# A helical minibinder against a RelE family toxin

A phenylalanine on a helix of the target, flanked by a second aromatic ring and a rim of polar side chains, marked the site. The target was a type II toxin-antitoxin system RelE family toxin from Sutterellaceae.

Target sequence: MATPVYQVSFSPEFEEKFNSLPVDIQAAAGKAIQKLLQGLHTSIRLHRYASVQPPYWVFDALSNHSYQISCRREENTFTLLDIGTHKQIEKRSRK

Starting binder, 86 residues: SIEEDIKAGLILVRIYKFQLRRLMHRANKKQIKKADKYIRILSEIQKKFKGYLNKGEGTRAEKIQTLKDLLAVLEATRQLIKAVDQ

This is the structural model for those sequences.
Amino acid sequence: MATPVYQVSFSPEFEEKFNSLPVDIQAAAGKAIQKLLQGLHTSIRLHRYASVQPPYWVFDALSNHSYQISCRREENTFTLLDIGTHKQIEKRSRK
Amino acid sequence: SIEEDIKAGLILVRIYKFQLRRLMHRANKKQIKKADKYIRILSEIQKKFKGYLNKGEGTRAEKIQTLKDLLAVLEATRQLIKAVDQ
């Protein structure tokens, strides 16, 4: 089976924001990251958000779309950059 | 499922071990000792989780206990991070 091998790394900025979140959000993020590594990208709505500059990749940490994880994508390697609400990630990405 | 919880747990172990190693650069001696302890506990949990997933090891009761051990050390780690950054 020719399944891509996905990899993930965690930026210091992602880790800082992750640590500030409630445990239930952290657990959901863990499950979403596991799906990212399994290649279940449609289920977490992995997509490129280009409505801002610079554009970034983003996927859902929660199924209700309230919390997202932003990342930089280089082929099958993802560097996680931020976690928060859509507004929080967008605001911080402009600075 | 319990297997999905274990897989998510491995991700959390990776994140918290990295955070513990980084906080040691700004922590006092007591905090570094706690961080070393928590890294060792997380490493033991990681080994157990890998055995459960890759080698078919462990009863359901053992897997549940290891998940509880993870939650306890994660909470202890969260408290240590807060103390260092205060």
């Amino acid at each position: 089976m020719a399944t891509p091998v996905y990899q993930v790394s965690f930026s210091p900025e992602f880790e800082e924001k992750f640590n500030s979140l409630p445990v239930d959000i952290q657990a959901a993020a863990g499950k979403a990251i596991q799906k990212l590594l399994q290649g279940l990208h449609t289920s977490i709505r992995l997509h490129r958000y280009a409505s801002v500059q610079p554009p970034y990749w983003v996927f859902d940490a929660l199924s209700n779309h309230s919390y997202q994880i932003s990342c930089r994508r280089e082929e099958n390697t993802f560097t996680l950059l931020d976690i928060g609400t859509h507004k929080q990630i967008e605001k911080r990405s402009r600075k | 499922s319990i297997e999905e919880d274990i897989k998510a747990g491995l991700i959390l172990v990776r994140i918290y071990k990295f955070q513990l190693r980084r906080l040691m650069h700004r922590a006092n001696k007591k905090q570094i000792k706690k961080a070393d302890k928590y890294i060792r506990i997380l490493s033991e949990i990681q080994k157990k989780f890998k055995g459960y997933l890759n080698k078919g090891e462990g009863t359901r009761a053992e897997k549940i206990q290891t998940l509880k051990d993870l939650l306890a050390v994660l909470e202890a780690t969260r408290q240590l991070i807060k103390a260092v950054d205060q």

All structures and outcomes here were computed, not measured, and real binding may differ. Each variant was made from, and compared with, the best design so far, called the template.

## The first helix, from core to rim

The I11Y change replaced a binder isoleucine that rested against target Gly30 and Ile33. The substitution reduced predicted affinity, and no reliable bound arrangement emerged. Glycine lets a partner approach a helix closely, so a tyrosine ring may have lacked room.

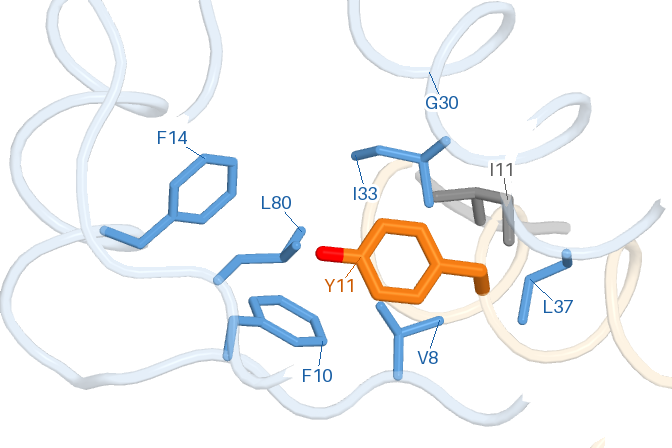
I11Y is shown near target Phe10, Gly30 and Ile33, with the old side chain gray, the new one orange and target residues blue. The close-ups each come from a single predicted structure, whose polar contacts are dashed; the text follows the consensus of the predictions, so the two can differ.

K7Y+Q19D+R22M altered binder Lys7, which touched target Gln34; Gln19, which hydrogen-bonded to the backbone of target Glu15; and Arg22, which met target Pro12 and formed a salt bridge with Glu15. Bearing these substitutions, the binder was predicted to bind less strongly. Its placement was uncertain. Removing a positive charge and adding a negative one near Glu15 could have been responsible, but the changes were not separated.

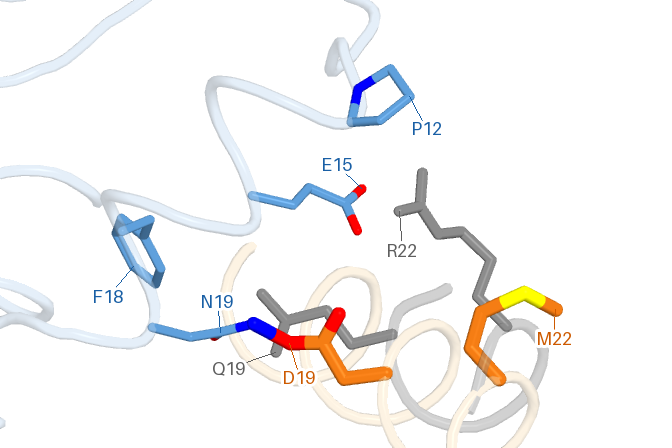
Q19D and R22M are shown with target Pro12, Glu15, Phe18 and Asn19.

R22Y changed only the arginine facing target Pro12 and Glu15. In this binder, it reduced modelled binding. No dependable complex was obtained, plausibly because tyrosine could not supply the lost charge pairing.

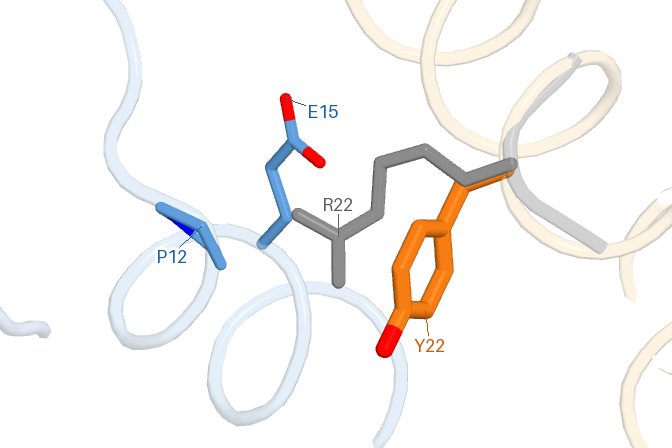
R22Y is laid onto the template's pose beside target Pro12 and Glu15.

A8S added a hydroxyl to the binder alanine lying against target Gly30 and Lys31. Carrying A8S, the binder was expected to bind much like the template. Ser8 kept those neighbours and hydrogen-bonded to the backbone of target Ala27, while binder Arg78 lost its bond to target Leu21. Gain and loss may have cancelled, and alanine stayed.

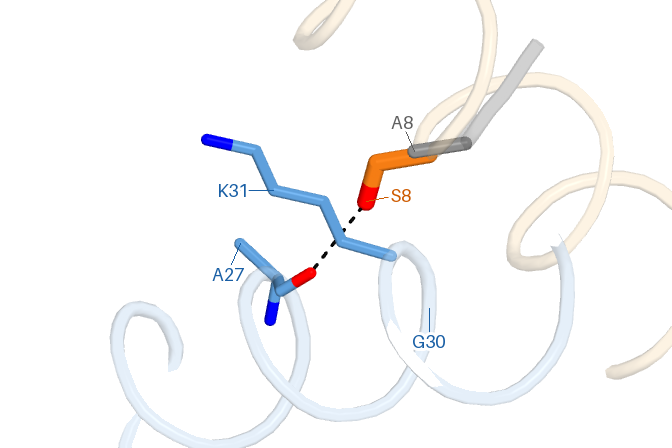
A8S is shown with target Ala27, Gly30 and Lys31.

## The aromatic patch and its acidic edge

I15L reshaped the binder side chain seated on target Phe10 and Phe18. With this variant, binding was expected to stay about level. Leu15 also reached target Phe14, but binder Ala8 left target Gly30 and binder Gln19 lost its hydrogen bond. The patch apparently accepted either isomer, and the starting design remained the template.

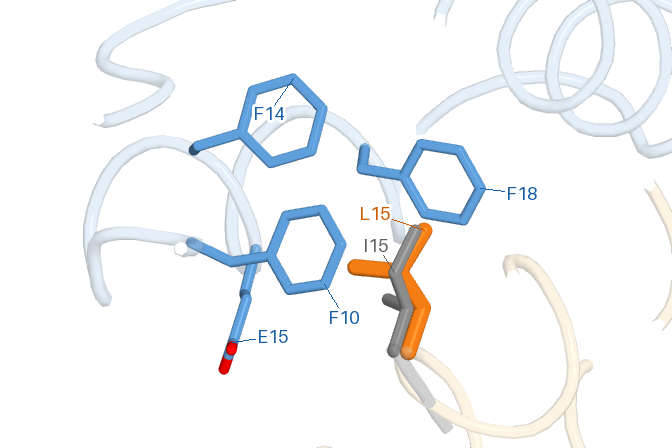
I15L is shown among target Phe10, Phe14, Glu15 and Phe18.

Q19F replaced the binder glutamine that leaned on target Glu15 and bonded to its backbone. In the prediction, the change seemed to help greatly. Phe19 lay against target Phe10, Glu15 and Phe18, and binder Arg22 gained a hydrogen bond to the Phe10 backbone. Covering more nonpolar surface probably outweighed the lost glutamine bond. This variant became the template.

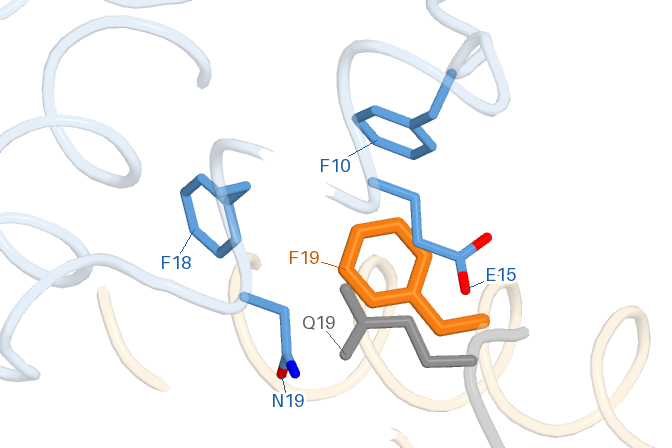
Q19F is shown with target Phe10, Glu15, Phe18 and Asn19.

F18S changed the binder's own Phe18, which now touched target Phe10. The substitution enhanced predicted affinity and was carried forward. Ser18 hydrogen-bonded to target Glu15, and binder Arg14 settled against target Phe10, although binder Phe19 lost contact with that ring. A small hydrogen-bond donor seemed to suit this acidic edge better than another bulky ring.

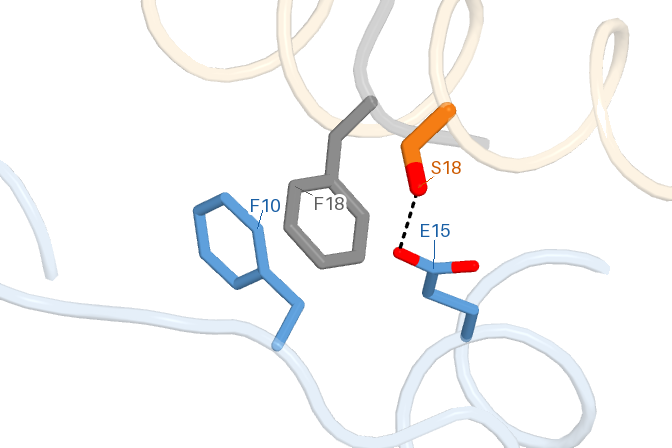
F18S is shown beside target Phe10 and Glu15.

R22I put a branched hydrocarbon where the binder's arginine still met target Pro12 and Glu15. Bearing it, the binder was predicted to bind far less strongly. No trustworthy arrangement resulted, suggesting that the new residues at 18 and 19 had not made the salt bridge dispensable.

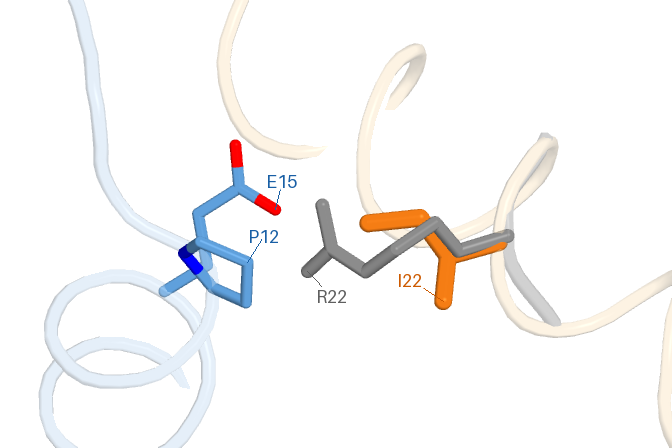
R22I is overlaid on the template's pose near target Pro12 and Glu15.

I11V+I15V+R22A shortened the binder side chains facing target Gly30 and Ile33, Phe10 and Phe18, and Pro12 and Glu15, respectively. In this binder, the combination sharply reduced computed binding. The complex could not be placed with confidence. Losing Arg22 may have been enough, though thinner hydrophobic packing could have contributed.

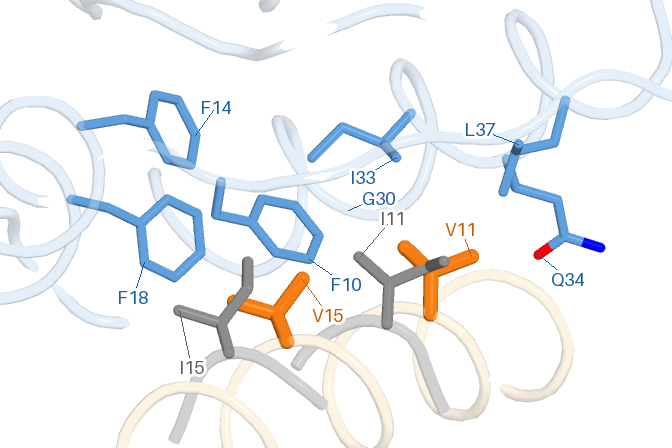
I11V and I15V are shown with target Phe10, Phe18, Gly30 and Ile33.

F19K exchanged the binder ring resting on target Glu15 for a lysine. Carrying F19K, the binder was expected to bind worse than the template. Lys19 touched target Asn19 but formed no salt bridge with the nearby glutamates. This position apparently valued a broad packing surface over a complementary charge.

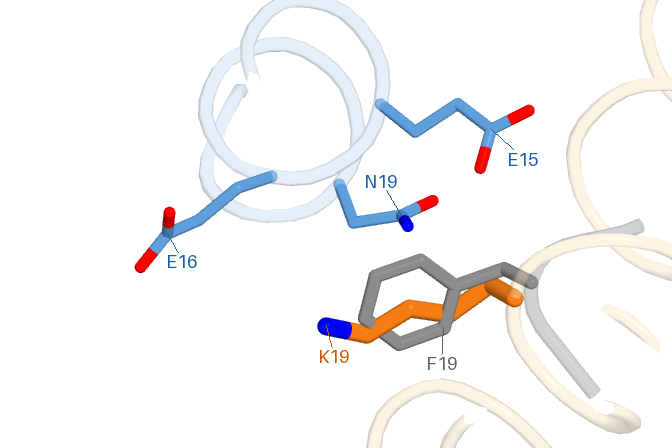
F19K is shown with target Glu15, Glu16 and Asn19.

## Along the target helix bearing Gly30

A8Q lengthened the binder alanine tucked against target Gly30 and Lys31. With this variant, binding was expected to fall steeply. Gln8 only grazed target Ala27 and Lys31, and binder Asp5 lost its salt bridge to Lys31, despite new contacts elsewhere. Since serine had been tolerated, size was a likelier problem than polarity.

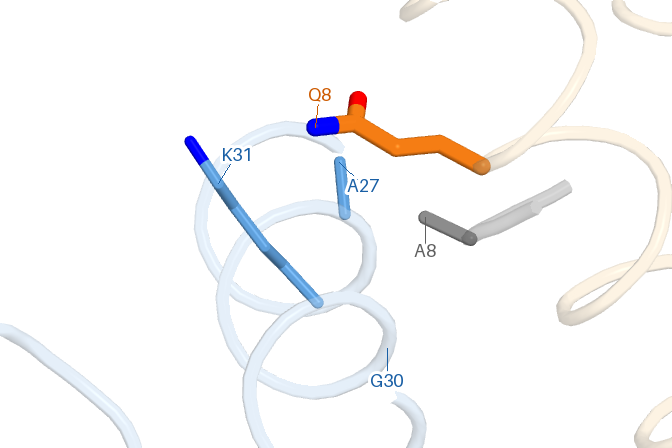
A8Q is shown beside target Ala27, Gly30 and Lys31.

L12V+I15Y+R22N altered binder Leu12, which lay on target Phe18 and Gln26, along with Ile15 on the aromatic patch and Arg22 at Pro12 and Glu15. In the prediction, these changes seemed to hurt badly, and the bound arrangement was unresolved. Tyrosine may have crowded the patch, but the simultaneous loss of arginine prevented a separate verdict on positions 12 and 15.

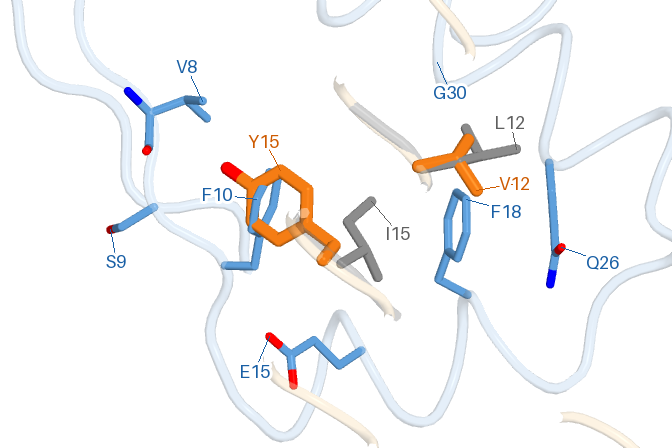
L12V and I15Y are laid onto the template's pose near target Phe10, Glu15, Phe18 and Gln26.

I11V+Y16A+D85N changed binder Ile11, against target Gly30 and Ile33; Tyr16, which touched target Phe18 and hydrogen-bonded to Gln26; and Asp85, which had no steady partner. Together, the substitutions greatly enhanced predicted affinity, and this variant became the template.

Val11 retained target Ile33, Ala16 merely brushed target Asn19, and Asn85 hydrogen-bonded to target Glu16. Binder Arg26 gained a salt bridge to Glu16, and binder Glu4 a hydrogen bond to target Gln38. Smaller side chains may have let the first helix settle differently, while neutralizing Asp85 may have eased repulsion from Glu16. No change was tested alone, so none could be given the credit.

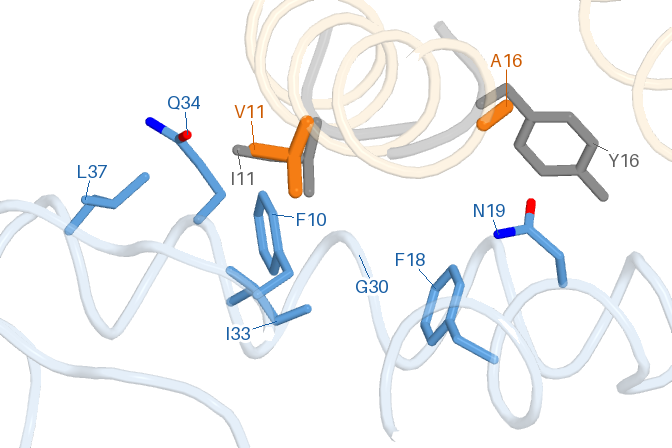
I11V and Y16A are shown with target Phe18, Asn19, Gly30 and Ile33.

## The supporting helices and the periphery

I39L altered a residue in the binder's second helix that had no lasting target contact. Bearing it, the binder was predicted to bind with essentially unchanged strength. Leu39 also stayed clear of the target, which probably explained the result, and it was not kept.

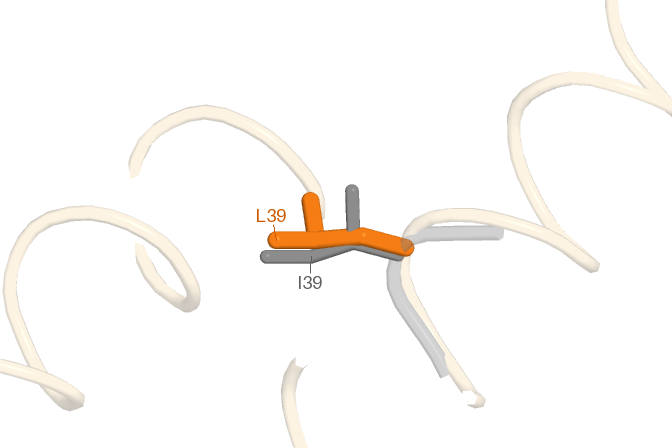
I39L is shown with no target residue close enough to draw.

K7F replaced the binder lysine lying along target Gln34. In this binder, it did not appreciably alter modelled binding. Phe7 preserved that contact, while binder Glu4 lost its bond to target Gln38. Either side chain apparently offered Gln34 enough surface, and lysine stayed.

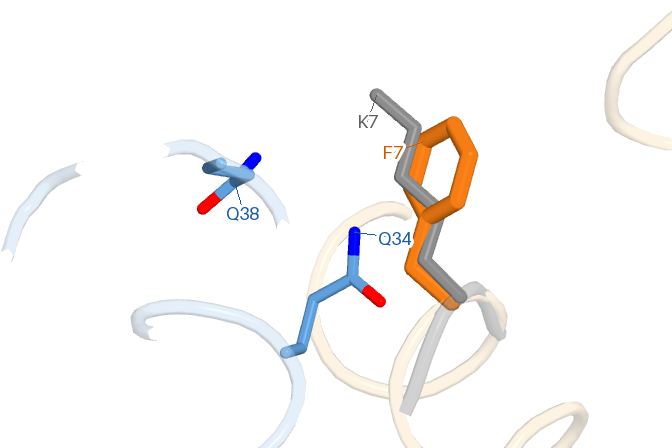
K7F is shown beside target Gln34 and Gln38.

L71V shortened a leucine in the binder's third helix that touched target Val23. Carrying L71V, the binder was expected to bind like the template, which was retained. Val71 still reached Val23, so the shorter chain seemed sufficient. The bond from binder Glu4 to target Gln38 again disappeared without evident cost.

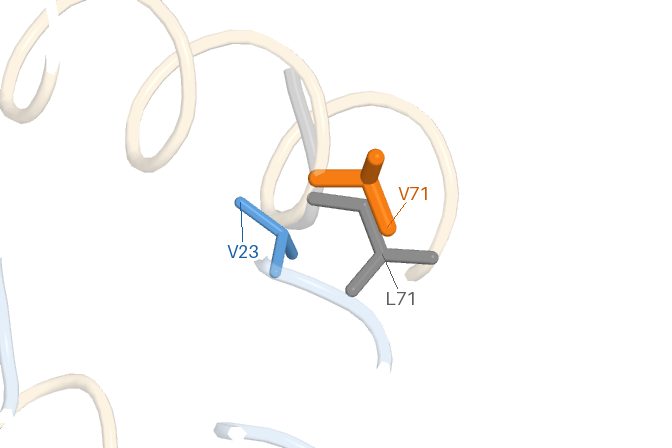
L71V is shown with target Val23.

## The whole interface

The best design carried I11V+Y16A+F18S+Q19F+D85N. It had a confidently modelled interface and was predicted to bind far better than the start.

Final sequence: SIEEDIKAGLVLVRIAKSFLRRLMHRANKKQIKKADKYIRILSEIQKKFKGYLNKGEGTRAEKIQTLKDLLAVLEATRQLIKAVNQ

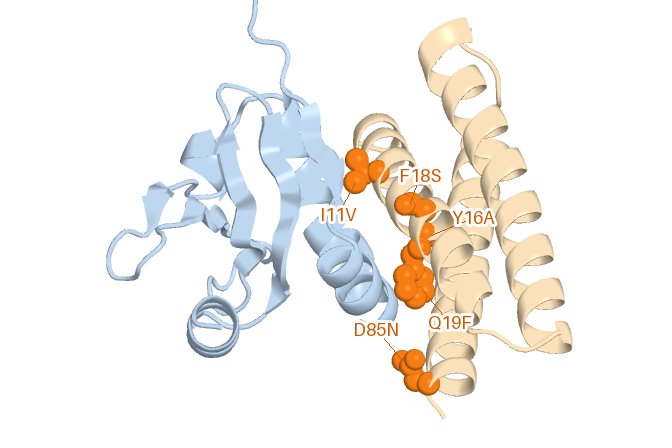
The final complex is shown with the target pale blue, the binder pale orange and side chains that differ from the start as orange spheres.

The predictions favored a first helix with aliphatic side chains at binder positions 11, 12 and 15, covering target Ile33, Phe18 and Phe10, and a small residue at 8. Around target Glu15, they favored serine at 18, phenylalanine at 19 and arginine at 22. In the best design, binder Arg26 and a neutral Asn85 engaged target Glu16, alongside an alanine at 16, though that arrangement was supported only as a package. Binder Leu71, Leu74 and Arg78 covered target Val23, and positions 7, 39 and 71 tolerated the single changes tried.

The predictions argued against a long side chain at 8, tyrosine at 11 and lysine at 19. Most consistently, they argued against giving up Arg22, since every variant without it fared worse.